Tuning a minibinder against a DUF4347 protein

The target is a DUF4347 domain-containing protein from the bacterial family Crocinitomicaceae. The site in question spans several strands and their neighboring loops, where hydrophobic side chains lie beside a stretch rich in acidic residues.

Target sequence: MKIEIIYVIEDNKFGKAITEWAEDKRIQVVPTNQKKDDLSELVDGVVLFHENHNFSKDDNEMQEEMSSSNIAVHKVDINGTLAATNSNFNMWLDRNRPQSLLILGDDEVAKNGNLESFLKGIEN

The starting design is a helical minibinder of 92 residues: PSRDEIRRRLLNGQFSDAEALRTFATLLEQLEAKRAASGKPDEWMDYIIAMSRPALTRALEDSAKKGGLTFASKQQRRAVFRLMMASLAQLD

Backbone model:
Amino acid sequence: MKIEIIYVIEDNKFGKAITEWAEDKRIQVVPTNQKKDDLSELVDGVVLFHENHNFSKDDNEMQEEMSSSNIAVHKVDINGTLAATNSNFNMWLDRNRPQSLLILGDDEVAKNGNLESFLKGIEN
Amino acid sequence: PSRDEIRRRLLNGQFSDAEALRTFATLLEQLEAKRAASGKPDEWMDYIIAMSRPALTRALEDSAKKGGLTFASKQQRRAVFRLMMASLAQLD
């Protein structure tokens, strides 16, 4: 099985970048409100993009909430070595086989030139 | 309920299993009708219908074994909710 639907935070530059990537892949993208929506009933996994292990308080709380619900969480350091970060993510996809993902990142990740290169290496 | 209300309930977890299964059946019926009225190829809509009909049938069979309208697992519920979200996107 492979990714069929991705949830992103509405009105968010990072979510827009993910949406553009997903359109070429025939993956449905659904905008959400992270604070009001209960995505634990909708997602099989969470991917959190960050720069150099910098996480907001909201991101840390979300990670703990999803882990306590037995939802797999993967973190991507967009400034990590491209080959290593792509390989780790593709292994995570193969191991967890998520069909529905919540994918998170902030404006700094959205502006980071490494994002496009990372997304091209995703094996779905 | 309206399609916007259905989407909101899916996103906030405000669906009982029985309501979700009835709503899924209704959305699929609407999607099949829209597809039948179309005169053009639409591979994505065809895919959603092809996945949705067996998923609904399986969920209803599993529910009958449990003696009510309930999902057999969280995985089955998530699969149905995913197809409901996909159907809503196509009906817009």
């Amino acid at each position: 099985m492979k990714i069929e639907i991705i949830y992103v935070i509405e009105d968010n530059k990072f979510g827009k970048a993910i949406t553009e990537w997903a359109e070429d892949k025939r993956i449905q993208v659904v905008p959400t409100n992270q604070k009001k929506d209960d995505l634990s009933e909708l997602v099989d996994g969470v991917v959190l993009f960050h720069e150099n292990h910098n996480f907001s308080k909201d991101d840390n709380e979300m990670q703990e909430e999803m882990s306590s619900s037995n939802i797999a969480v993967h973190k991507v350091d967009i400034n990590g070595t491209l080959a290593a970060t792509n390989s780790n993510f593709n292994m995570w996809l193969d191991r967890n086989r998520p069909q529905s993902l919540l994918i998170l990142g902030d404006d700094e990740v959205a502006k980071n030139g490494n994002l496009e290169s990372f997304l091209k290496g995703i094996e779905n | 309920p309206s399609r916007d209300e259905i989407r909101r309930r899916l996103l906030n977890g405000q669906f009982s299993d029985a309501e979700a299964l009835r709503t899924f059946a209704t959305l699929l019926e609407q999607l099949e009708a829209k597809r039948a009225a179309s005169g053009k190829p639409d591979e994505w809509m065809d895919y959603i219908i092809a996945m949705s009909r067996p998923a609904l049938t399986r969920a209803l069979e599993d529910s009958a074994k449990k003696g009510g309208l309930t999902f057999a697992s969280k995985q089955q519920r998530r699969a149905v909710f995913r197809l409901m979200m996909a159907s809503l996107a196509q009906l817009d």

Every structure and outcome described here is a computational prediction, and none comes from an experiment. Each candidate makes a swap or two in the current lead, the best design up to that point. Swaps always refer to binder residues.

1. L10F enlarges a helix 1 leucine that only grazes target L42. The predicted effect is negative. The candidate cannot be placed reliably on the target, so its contacts offer no explanation.

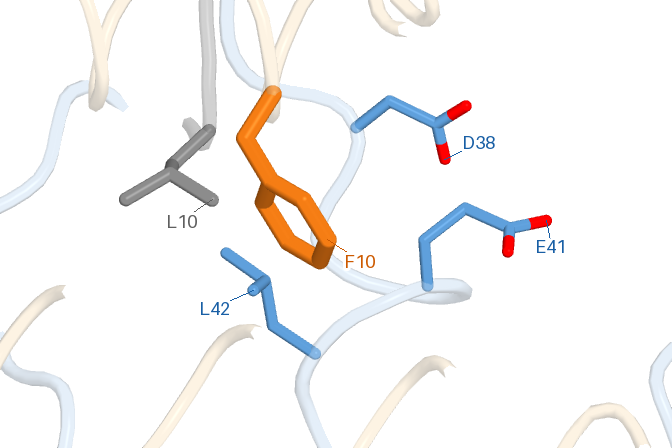
L10F overlaid on the earlier pose, with the old side chain in gray, the new one in orange, and target D38, E41 and L42 in blue. Dashes in these pictures mark polar contacts in a single prediction; the text counts only contacts that most of the models share.

2. L11F changes the next leucine, which rests against target Y7 and D37 and shares a backbone hydrogen bond with D38. This candidate is expected to be a weaker binder. Its position is uncertain, but a rigid ring may fit poorly in a space that suits leucine.

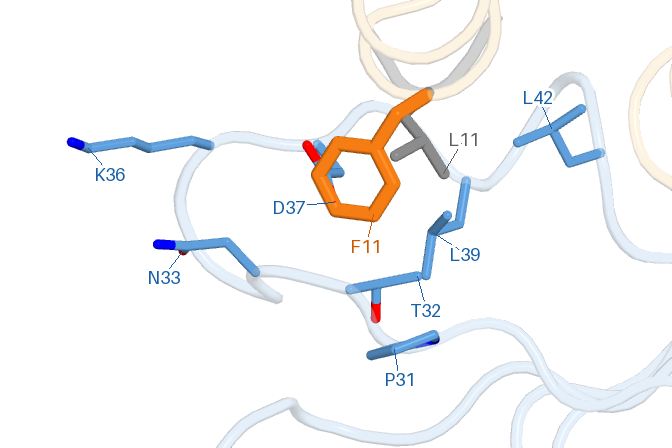
L11F overlaid on the earlier pose, near target P31, D37, L39 and L42.

3. R78K replaces a helix 4 arginine that hydrogen-bonds to the target backbone at S40 and V43, touches L42 and V43, and forms a salt bridge with D44. The swap is predicted to be helpful, and this becomes the current lead. Lysine keeps the bond to target V43 and leans on E41. The lost contacts make the gain hard to explain, though a slimmer cation may sit more comfortably against this loop.

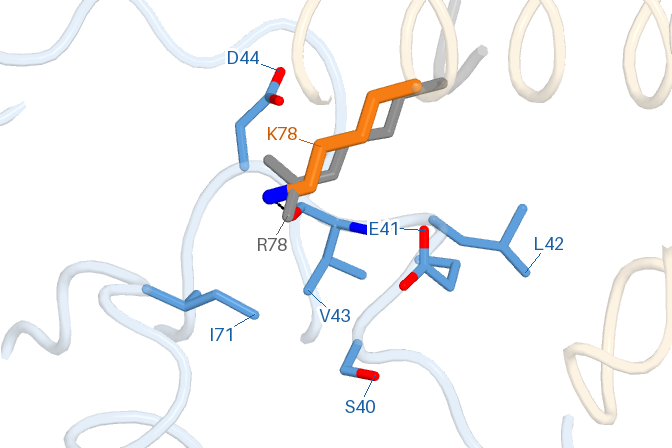
R78K beside target S40, E41, V43 and D44.

4. R77N puts a short, neutral side chain where a helix 4 arginine forms a salt bridge with target E41. The predicted effect is strongly negative, and no dependable binding mode emerges. Asparagine probably lacks both the charge and the reach to pair with the glutamate.

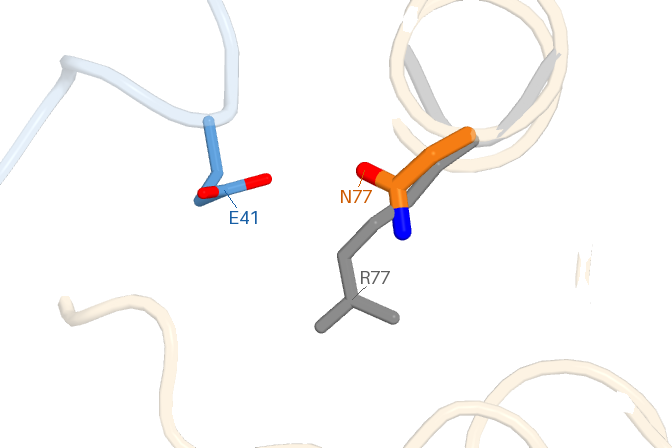
R77N overlaid on the earlier pose, beside target E41.

5. Y47K replaces a helix 3 tyrosine that hydrogen-bonds to target E4. It is predicted to be harmful and leaves the binder's placement in doubt. Lysine could in principle pair with glutamate, so the result suggests that tyrosine's shape or hydroxyl position matters more here than charge.

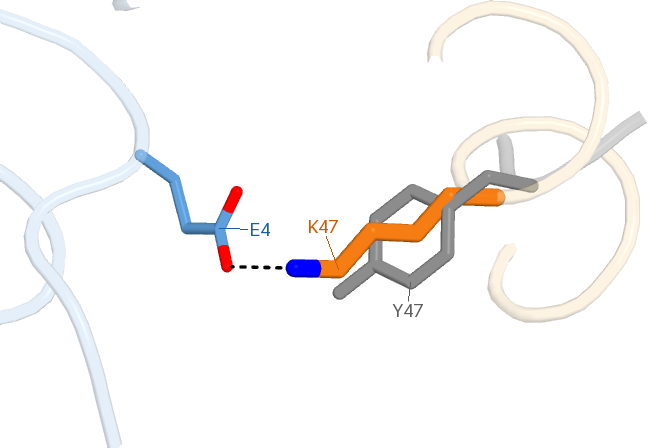
Y47K with target E4.

6. R77N/K78L removes two neighboring positive charges, one paired with target E41 and the other on the lysine that contacts E41 and the V43 backbone. A much weaker binder is expected, with no clear docking arrangement. R77N is already very damaging alone, so the part played by K78L is unknown.

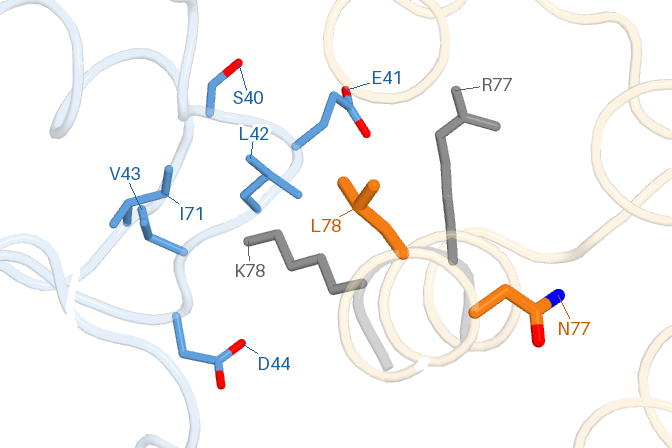
R77N/K78L overlaid on the earlier pose, near target E41, V43 and D44.

7. N12K/R77K changes a helix 1 asparagine that brushes target K36 and D38, along with the arginine paired with target E41. The predicted effect is strongly positive, and both swaps join the current lead. Binder K77 keeps the salt bridge and also lies against E41, while binder K12 only skims target K36, D37 and D38. A closer fit at 77 or extra positive charge near the acidic loop could be responsible, but neither swap is tested alone.

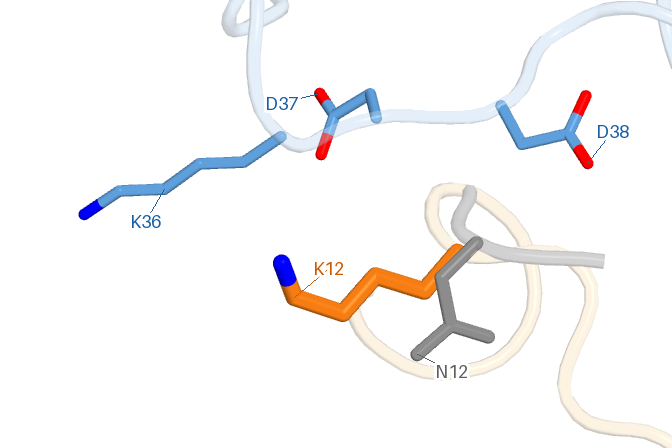
N12K near target K36, D37 and D38.

8. L10F is applied to the new lead, where the leucine lightly touches target D38 and L42. The swap is predicted to be very harmful. Phenylalanine makes only glancing contact with L42, suggesting that the ring adds bulk without finding a useful surface to cover.

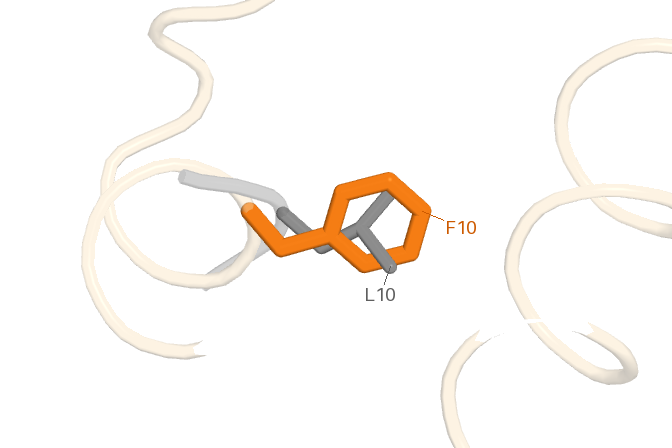
L10F, with no target residue close enough to draw.

9. M51S shrinks a helix 3 methionine that has no consistent contact with the target. The candidate is expected to be a stronger binder and becomes the current lead. Serine makes no lasting contact either, and binder R82 loses its hydrogen bond to target Q99. The contacts do not explain the gain, which may come from how the binder's own helices settle.

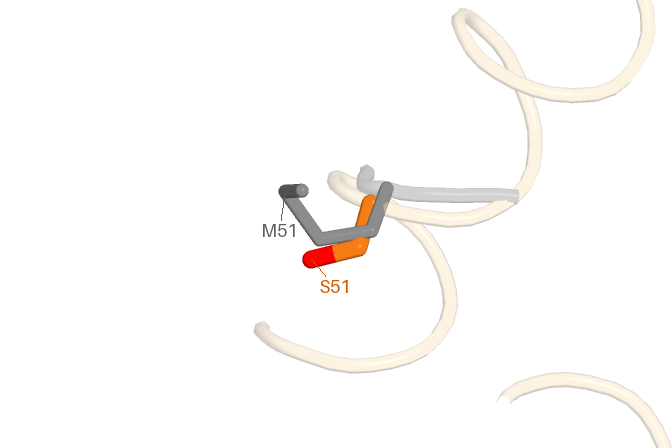
M51S, with no target residue near enough to show.

10. F81I replaces a helix 4 ring that lies against target E41 and L42. The predicted effect is strongly negative, and the complex no longer has a trustworthy geometry. Isoleucine is also hydrophobic, but it probably cannot reproduce the broad, flat surface of phenylalanine.

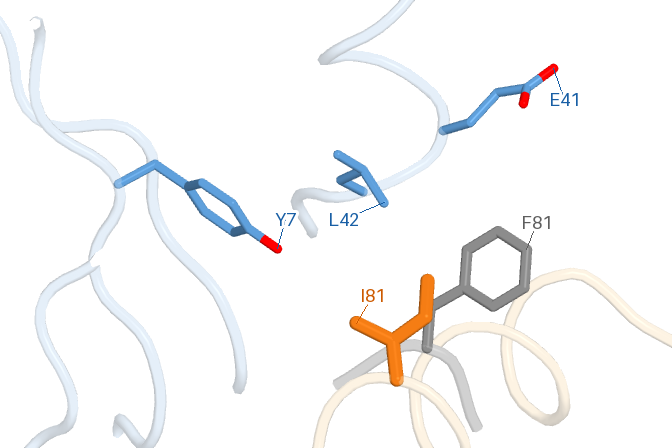
F81I with target Y7, E41 and L42.

11. R7L/K78I changes a helix 1 arginine with no regular target partner, plus the lysine that now touches target E41 and V43 and bonds to the V43 backbone. Together they are predicted to be very harmful, with no reliable placement. An isoleucine side chain cannot donate that hydrogen bond, which is a plausible cause, although R7L may contribute.

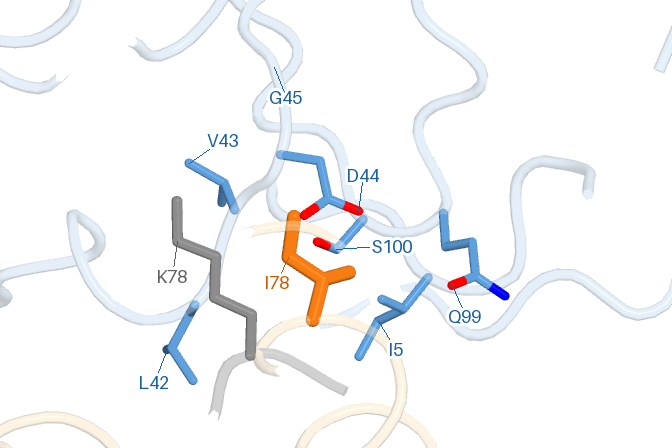
K78I overlaid on the earlier pose, near target L42, V43, D44 and Q99.

12. K78E reverses the charge of that same lysine beside target E41 and V43. This is expected to be a much weaker binder, and its docking is unresolved. Glutamate cannot donate a hydrogen bond to a backbone carbonyl, and the acidic loop likely repels it.

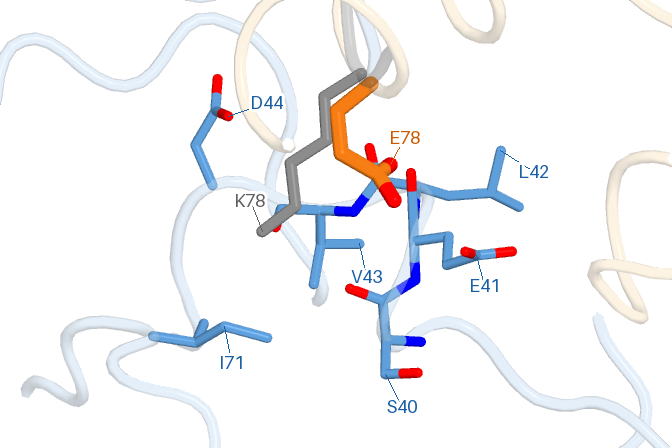
K78E overlaid on the earlier pose, near target E41, V43 and D44.

13. K78A/F81I trims two helix 4 residues that together cover target E41, L42 and V43. The predicted effect is strongly negative. The binder adopts a different pose, with its A78 on target Q28 and its I81 on target V30, perhaps because its hold on the loop is gone. Since F81I alone carries a large penalty, the cost of K78A cannot be separated out.

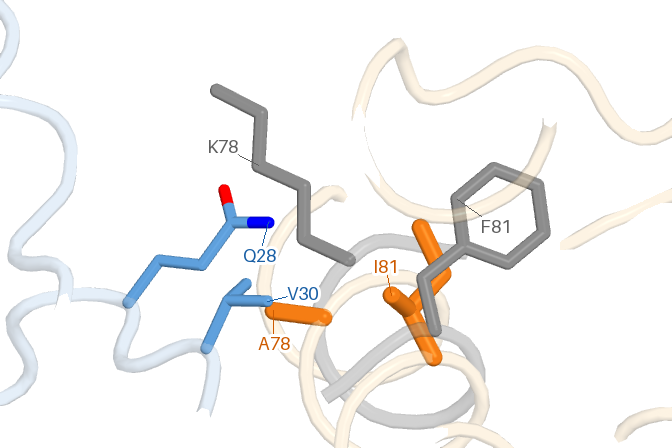
K78A/F81I with target Q28 and V30, the earlier binder overlaid on this candidate's pose.

14. W44R/A86L replaces a helix 3 tryptophan resting on target R26 and a helix 4 alanine whose backbone hydrogen-bonds to target Q28. The pair is predicted to be helpful and is carried forward. Binder R44 bonds to the backbone of target R26, and binder L86 settles against target I5 and Q28. Elsewhere, binder R82 regains its bond to target Q99 and binder A89 meets Q28, while binder E43 loses a salt bridge to R26 and binder M85 loses its backbone bond to Q28. Fuller coverage of the strands may outweigh those losses, though the credit belongs to the pair.

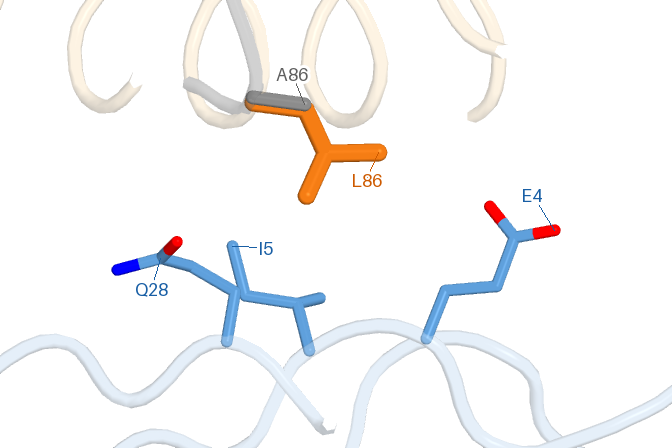
A86L with target E4, I5 and Q28.

15. L11N puts a polar side chain in place of the leucine on target Y7 and D37. A much weaker binder is expected. The backbone bond to target D38 survives, but the side-chain packing disappears. At target Q28, binder A89 loses contact and binder M85 recovers its backbone bond. Taken with L11F, this suggests that position 11 needs leucine's shape as well as its hydrophobicity.

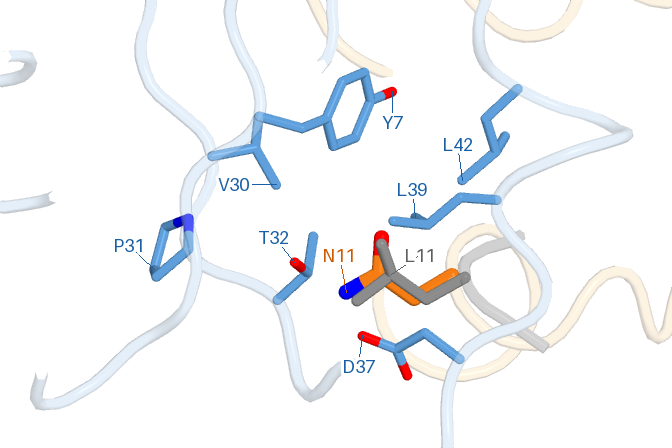
L11N with target Y7, V30, D37 and L42.

16. L21I alters a helix 2 leucine that makes no sustained contact with the target. The swap is predicted to be harmless, with no real gain, so the current lead stays. Isoleucine does not engage the target either, and the binder probably absorbs this modest change of shape.

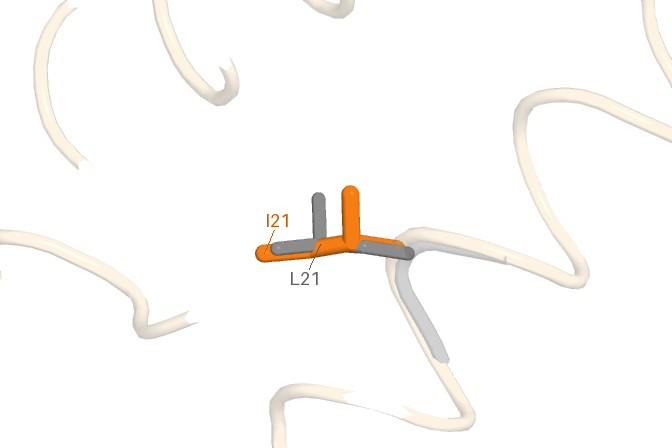
L21I, with no target residue close enough to draw.

17. F15M changes a binder loop residue that has no stable target partner. The predicted effect is about neutral, and the swap is not kept. Methionine also stays out of the interface, and it may be an adequate hydrophobic substitute here.

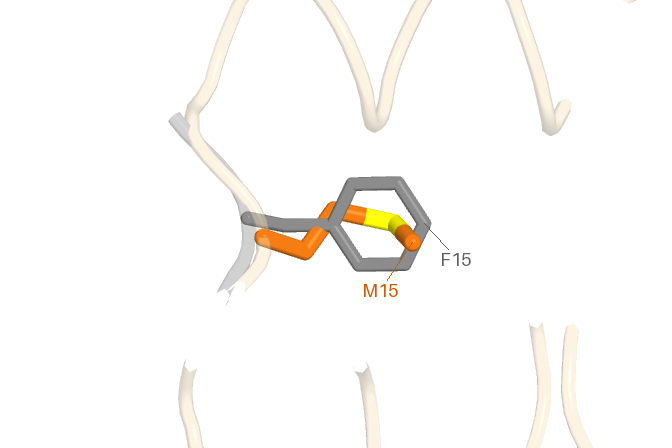
F15M, with no target residue near enough to show.

18. L86Y/A89Q enlarges two helix 4 residues, the leucine on target I5 and Q28 and the alanine on Q28. The combination is predicted to be very harmful. Binder Y86 touches target E4 and I5 and hydrogen-bonds to E4, while binder Q89 stays on Q28. However, binder L10 and K78 lose their packing against target L42 and V43 respectively, and binder R44 loses its bond to target R26. Extra bulk from either swap may lever the binder away from these contacts.

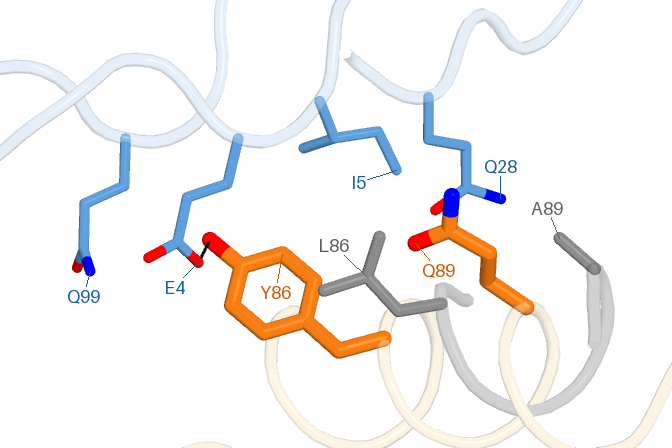
L86Y/A89Q with target E4, I5, Q28 and Q99.

The best design overall is candidate 14, which carries N12K/W44R/M51S/R77K/K78 in place of R78/A86L. It has a confidently modelled interface and is expected to be a much stronger binder than the start.

Final sequence: PSRDEIRRRLLKGQFSDAEALRTFATLLEQLEAKRAASGKPDERMDYIIASSRPALTRALEDSAKKGGLTFASKQQKKAVFRLMMLSLAQLD

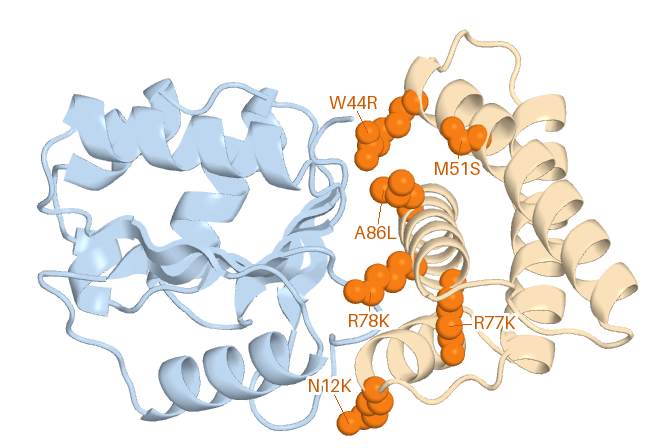
The final complex, with the target in pale blue, the binder in pale orange, and the side chains that differ from the start as orange spheres.

At the target's acidic loop, the predictions favor long, positively charged side chains: binder K77 pairs with target E41, and binder K78 reaches the backbone of target V43. Next to them, they favor hydrophobic residues of particular shapes, with binder F81 and L10 on target L42 and binder L11 on target Y7 and D37.

Across the rest of the site, the favored design places binder Y47 and R82 at target E4, and lays binder M85, L86 and A89 over the strand residues I5, V30 and Q28. Binder K12, R44 and L86 are supported only as members of paired swaps, while S51 appears to help indirectly.

The predictions argue against a short neutral residue at binder position 77, an acid at 78, phenylalanine at 10 or 11, and asparagine at 11. They also discourage trading the rings at 47 and 81 for lysine and isoleucine respectively, or enlarging 86 and 89 together, where a new hydrogen bond comes with lost contacts elsewhere.